Nanobody design against an SH3 domain-containing protein

The target is an SH3 domain-containing protein from Candidatus Thorarchaeota.

Target sequence: MKIAKVLKSHESEILKTLVLKKGEQLEGQEKETRWDGWLWCRTKAGVDGWVPKSYLEPLSEPRQYHLLQDYTSKELKVQPGDEVMVLIEESGWAWARSPMGEEGWVPLENLADVKTQPESVPDLTK

Starting nanobody: QVQLVETGGGLVQAGGSLRLSCATSGFTISDAYGGWYRQAPGKERELVASIFPTGSIYYADSVKGRFTISRDNAKNTISLEMNSLKPDDTAVYYCNIFSRSLGFKDNWGQGTQVTVSS

Backbone model:
């Protein structure tokens, strides 16, 4: 777990959020995006959204996938100067907890210190 | 197991004060996210105040300037001092703890009722 500082605000404009359970079957297709490692998926209820490719297992049927873990596409609303707890880093995004106790995805590029391990402790134990 | 026990709720007149306390046991709170939440009838649970492992503190706009969160690592307690109480502050108040040592899962107390009369 890392504590990161928000450099730039983030807020989702997506009206519908994926809320999926492990084992759910999805239809998926490649779709152009600036972040590698995400697949555009559709649920049987007709809700579309981005899912990490690492969370998907291809089935024998074309464009059919099996979800390997619970997943939500919910994005985190944050403001510059906030601290967040980075719990997961995935394909250019972080799953993080906000000061308001909400969890969601936020681009790693909007955060400071996420890509850098702090060199904060003198080596007093050598 | 982890135990969270809220105390300090009750009935108070508008403009009054209360101090809520959350006694925690079974883990160290110094590395935890700690929070006070509230839920009024017919409403969703909402954050009131939080304190990060770094010691950084955040307040909901509706309570800023009236409420103060604090953490006492030696006593394993998280407290909420509530001043200038309004009828709209009436709710069940819940203590919340989240940390790595607790498996990144939220832990909730059973709640304490705060009722502010006009």

All structures and outcomes here are computed, so each verdict reflects a predicted interface rather than a measured affinity.

1. Y33F/R100E outperforms the starting nanobody in silico. In CDR1, Y33 hydrogen-bonds to the backbone of target P99 and G101 and lies against M85 and R97; F33, lacking the hydroxyl, keeps only M85. In CDR3, R100 has no stable partner, whereas E100 rests on target M1 and hydrogen-bonds to its backbone. That gain may offset the losses, but neither change is tested alone. This variant becomes the parent, the design that further changes build on.

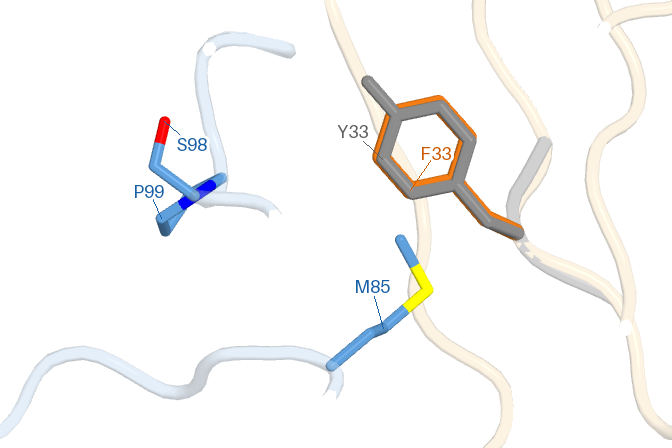
Y33F near target M85, S98 and P99, with the old binder overlaid on the new pose (old side chain gray, new orange, target residues blue). The close-ups each come from a single predicted structure, whose polar contacts are dashed; the description keeps to bonds found in a majority of the models.

2. F52A/D106F is predicted to bind far more weakly than the parent. F52 in CDR2 covers target I3, E83, V84, M85 and P99, while D106 in CDR3 forms a salt bridge with target R97. The variant cannot be placed reliably, plausibly because alanine leaves a mostly hydrophobic patch uncovered and phenylalanine cannot supply the charge. Both changes are dropped.

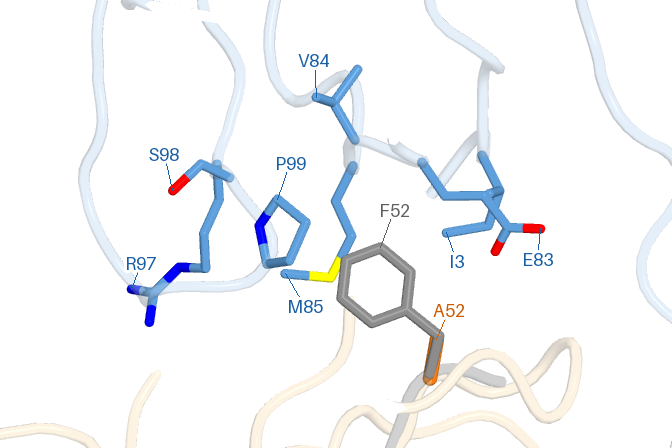
F52A, overlaid on the parent's pose, near target I3, E83, V84, M85 and P99.

3. The calculation strongly disfavors S50I/S56D, so the parent stays. Both CDR2 serines make hydrogen bonds, S50 to the backbone of target P99 and S56 to target E83. No dependable complex emerges, but either change could be at fault: isoleucine adds bulk without a hydroxyl, and aspartate would face another acid.

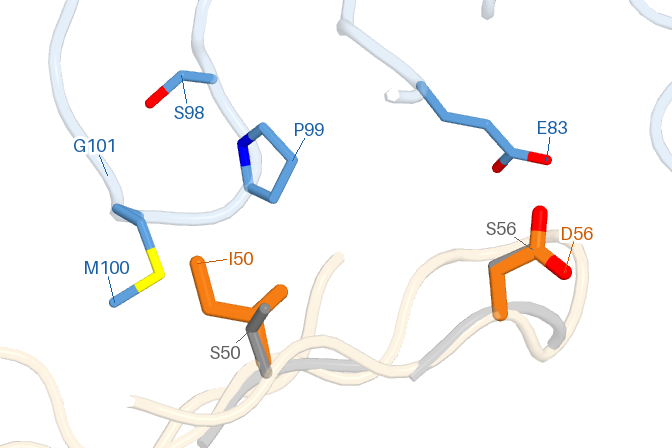
S50I and S56D on the parent's pose, with target E83, P99 and M100.

4. S50N is inferior by the score and is discarded. N50 still hydrogen-bonds to the backbone of target P99, but the nanobody shifts and its F52 loses target M85. The larger amide probably keeps the bond at the expense of the surrounding fit.

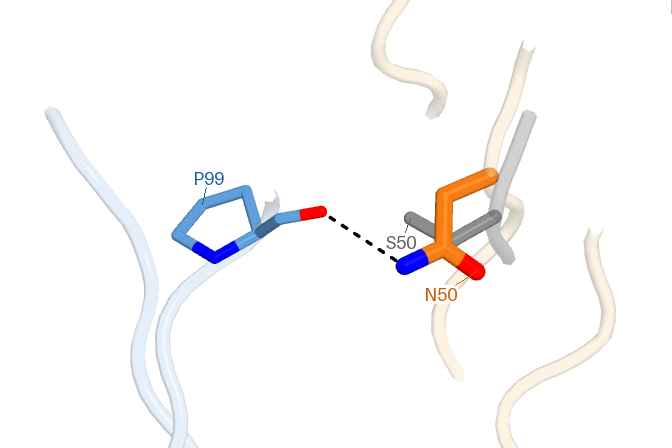
S50N beside target P99.

5. F98Y/E100W underperforms badly in silico and is not kept. In the parent's CDR3, F98 sits against target M1, M85, L87 and R97, and E100 holds the backbone of target M1. The variant has no trustworthy binding mode. An extra hydroxyl on a greasy surface or a bulky indole at the target's N-terminus could be responsible.

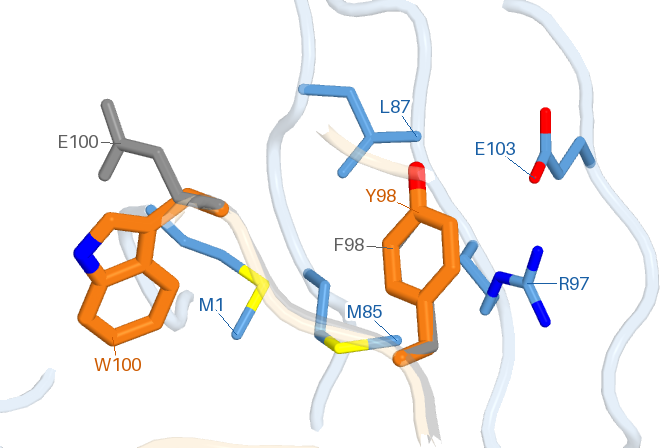
F98Y and E100W on the parent's pose, near target M1, M85, L87 and R97.

6. F52M/F98Y is predicted to diminish binding, leaving the parent in place. M52 retains most of the ring's partners but loses target I3, and Y98 loses target M1, although binder F33 picks up target P99. Since Y98 fits into a modelled complex here, the collapse in round 5 probably involves E100W, alone or in combination.

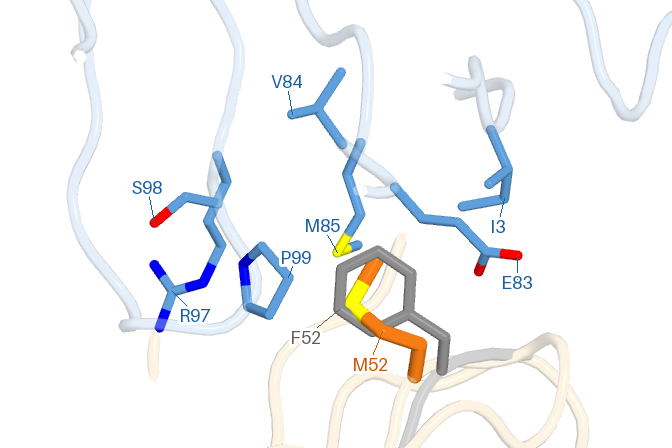
F52M among target I3, E83, V84, M85 and P99.

7. G34L is favored by the calculation and joins the parent. Neither glycine nor leucine at this CDR1 position makes lasting contact with the target. Instead, binder F33 gains target R97 and P99, and binder P53 gains target M1, while binder Y58 loses its hydrogen bond to the target E83 backbone. Replacing a flexible glycine may brace the neighboring loops.

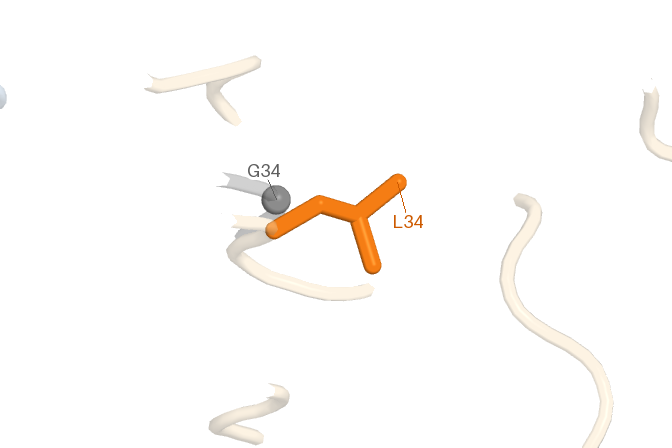
G34L, with no target residue near enough to draw.

8. F33Y/E100R, which reverses round 1, is predicted to bind more weakly. Y33 recovers its hydrogen bonds to the backbone of target P99 and G101. R100 forms a salt bridge with target E119 but lacks glutamate's bond to the target M1 backbone, and binder P53 also loses M1. Added polar contacts do not guarantee improvement, and the hold on M1 may matter more. F33 and E100 stay.

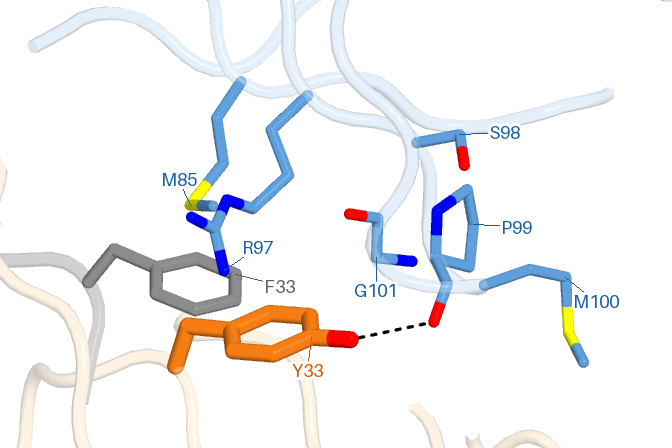
F33Y with target M85, R97, P99 and G101.

9. By the score, F104L/D106G is far inferior, and it is set aside. The parent's CDR3 lays F104 over target M1 and L87 and pairs D106 with target R97, despite the nearby acid of target E103. The variant's placement is uncertain. Any relief from charge repulsion is presumably outweighed by losing the ring, the salt bridge or loop stiffness.

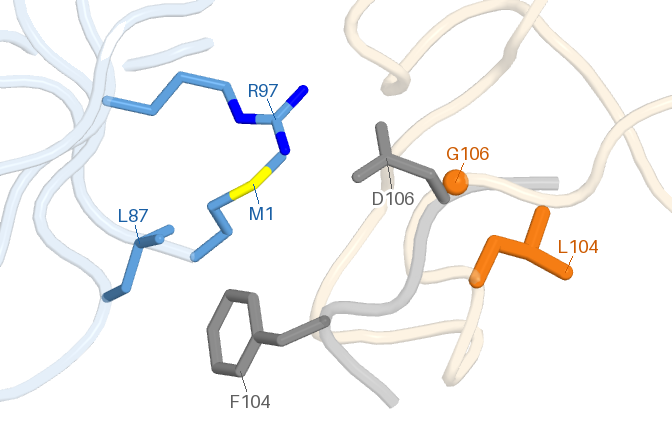
F104L and D106G on the parent's pose, beside target M1, L87 and R97.

10. F27I/Y59P is predicted to boost binding, and both changes carry forward. Position 27 in CDR1 has no consistent target contact with either side chain, and position 59 in CDR2 only grazes target M100 before and after. Framework Y37, however, gains a hydrogen bond to target R97. The benefit looks indirect, and the contacts do not reveal which change produces it.

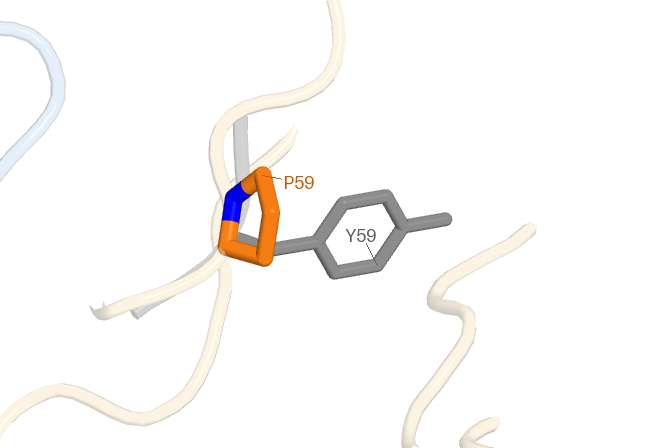
Y59P, with no target residue within drawing distance.

11. D31K/T54D is heavily disfavored by the calculation and is rejected. Binder position 31 merely brushes target M1, whichever charge it carries. In CDR2, T54 touches target I3 and E83 and hydrogen-bonds to the latter; D54 keeps I3 but trades that bond for two adjacent negative charges. Repulsion is the likelier cause, though D31K cannot be excluded.

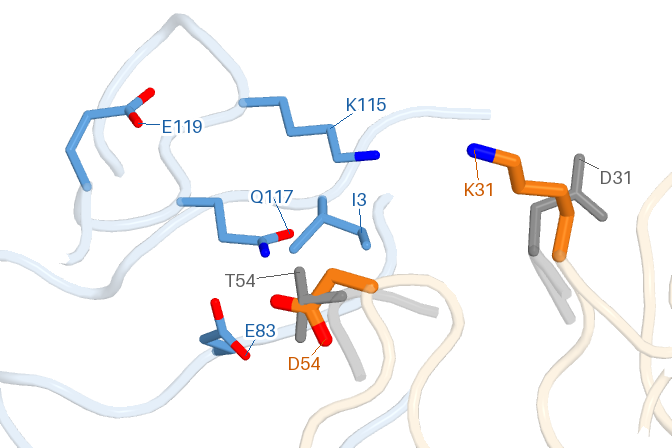
T54D and D31K with target I3, E83, K115, Q117 and E119.

12. With P53M/Y58L, predicted binding is much weaker, and the parent stands. In CDR2, P53 nestles against target M1, I3 and M85, while Y58 now hydrogen-bonds to target E83 and leans on P99. The variant finds no convincing pose. Methionine would relax proline's backbone constraint, and leucine offers neither ring nor hydroxyl, so either could hurt.

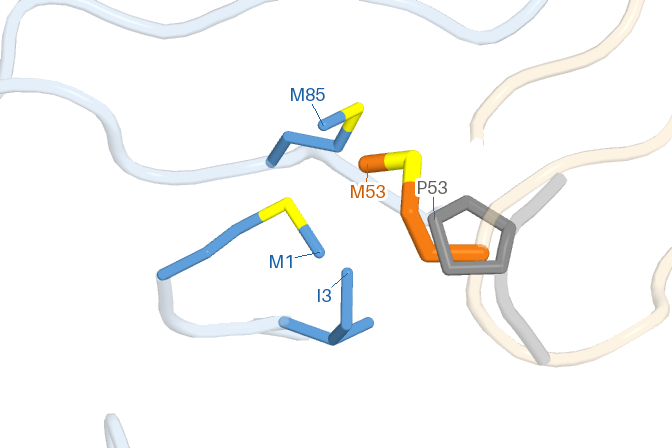
P53M on the parent's pose, near target M1, I3 and M85.

13. F33G underperforms in silico by a wide margin and is dropped. The ring spans target M85, R97 and P99, whereas glycine scarcely reaches M85. The nanobody moves: its Y37 loses target R97 and its P53 loses target M1 and M85, although its Y58 settles against target E83. This single change suggests that the ring helps seat the wider interface.

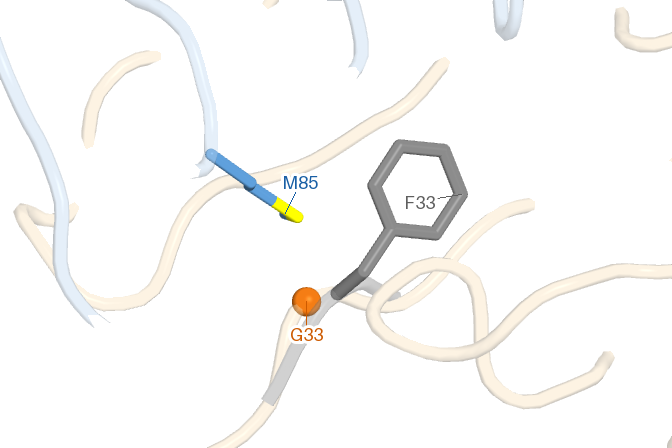
F33G near target M85, with the old binder overlaid on the new pose.

14. P53Y is predicted to diminish binding sharply, so proline stays. The parent's compact ring fits against target M1, I3 and M85, but the tyrosine variant yields no reliable arrangement. Consistent with round 12, this spot seems to need proline's small size, its backbone shape or both.

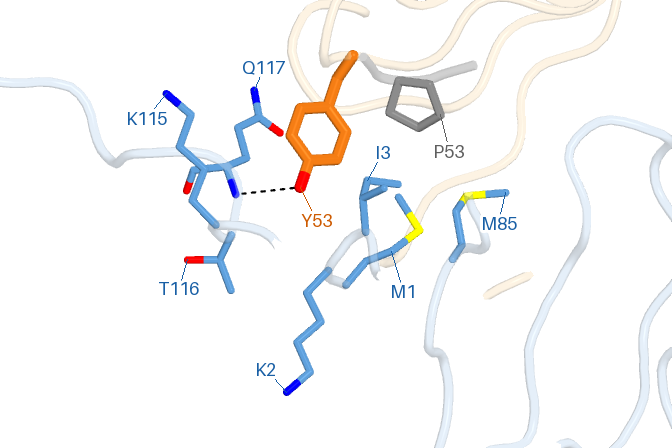
P53Y with target M1, K2, I3 and M85.

15. F52M/D106T is markedly inferior by the score and goes no further. Of phenylalanine's broad footprint, M52 keeps only target P99, and T106 hardly meets target R97, ending the salt bridge. Binder F33 swaps target R97 and P99 for I3, and binder Y37 loses R97 too. New contacts from binder Y58 and F104 do not compensate. The drop exceeds that in round 6, hinting at a role for D106, although the parents differ.

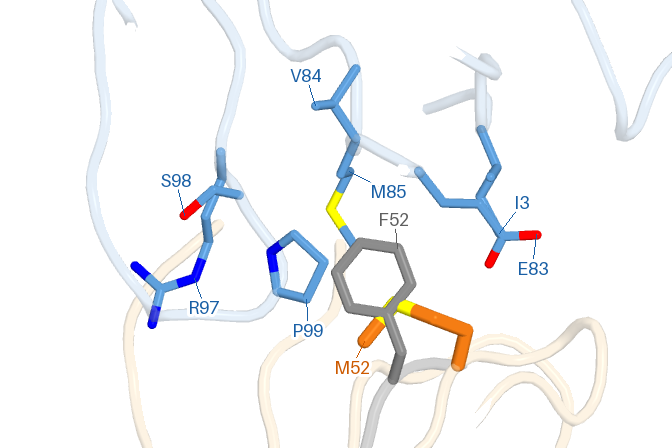
F52M beside target I3, M85, R97 and P99.

16. S56K/Y58H is about level with the parent in silico and is not adopted. K56 replaces serine's hydrogen bond to target E83 with a salt bridge and packing. H58 stays on target P99 but loses its bond to E83, and binder F33 gains target G101. A gain and a loss may cancel, or both changes may simply be tolerated.

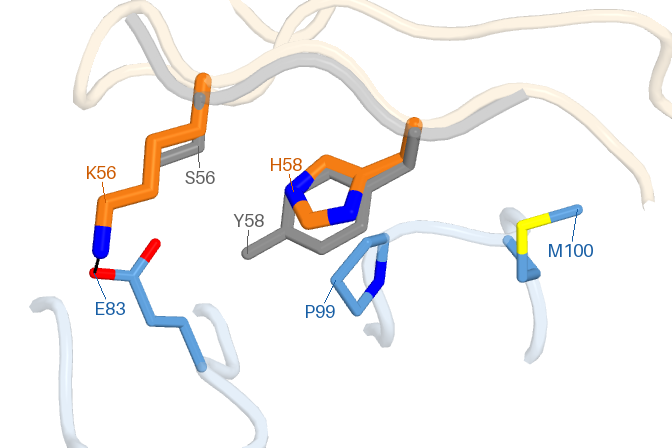
S56K and Y58H near target E83, P99 and M100.

17. The calculation disfavors F33Y/F104G, and neither change is kept. Y33 stays on target M85 and R97 but loses P99, without the backbone hydrogen bonds seen in round 8. G104 gives up target M1 and L87, while binder Y37 and P53 lose target R97 and M1, respectively. Thinner hydrophobic coverage is a plausible cause, but the two effects cannot be separated.

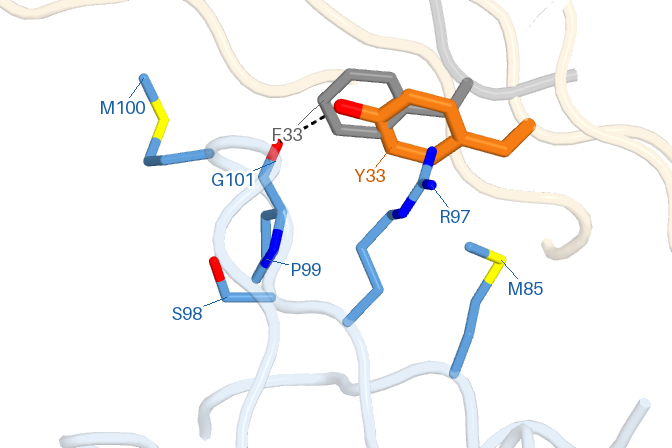
F33Y alongside target M85, R97, P99 and G101.

The best design overall comes from round 10 and carries F27I/Y33F/G34L/Y59P/R100E. It is predicted to bind far more tightly than the starting nanobody, with moderate confidence in the modelled interface.

Final nanobody: QVQLVETGGGLVQAGGSLRLSCATSGITISDAFLGWYRQAPGKERELVASIFPTGSIYPADSVKGRFTISRDNAKNTISLEMNSLKPDDTAVYYCNIFSESLGFKDNWGQGTQVTVSS

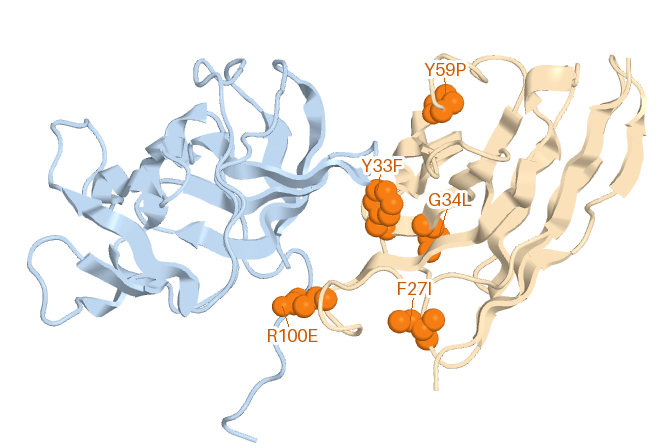
The final complex, with the target pale blue, the binder pale orange and side chains that differ from the start as orange spheres.

The predictions favor a binder that covers the target's hydrophobic M1, I3, M85, L87 and P99 with rings: phenylalanine at binder positions 33, 52, 98 and 104, and proline at 53. Single changes support F33 and P53, while the evidence for the others comes from pairs. Away from direct contact, L34 helps, as do I27 and P59 together, probably by shaping the loops.

Around that core, the calculations prefer matched polar groups. Target E83 takes hydrogen bonds from binder T54, S56 and Y58, with K56 and H58 tolerated together. Target R97 pairs with binder D106 and Y37, while the small S50 and the acidic E100 of the binder engage the backbones of target P99 and M1, respectively.

On these predictions, avoid acids at binder positions 54 and 56, larger side chains at 50 and 53, removal of the core rings and loss of the negative charge at 106. An extra hydrogen bond or salt bridge is not, by itself, a reason to expect tighter binding.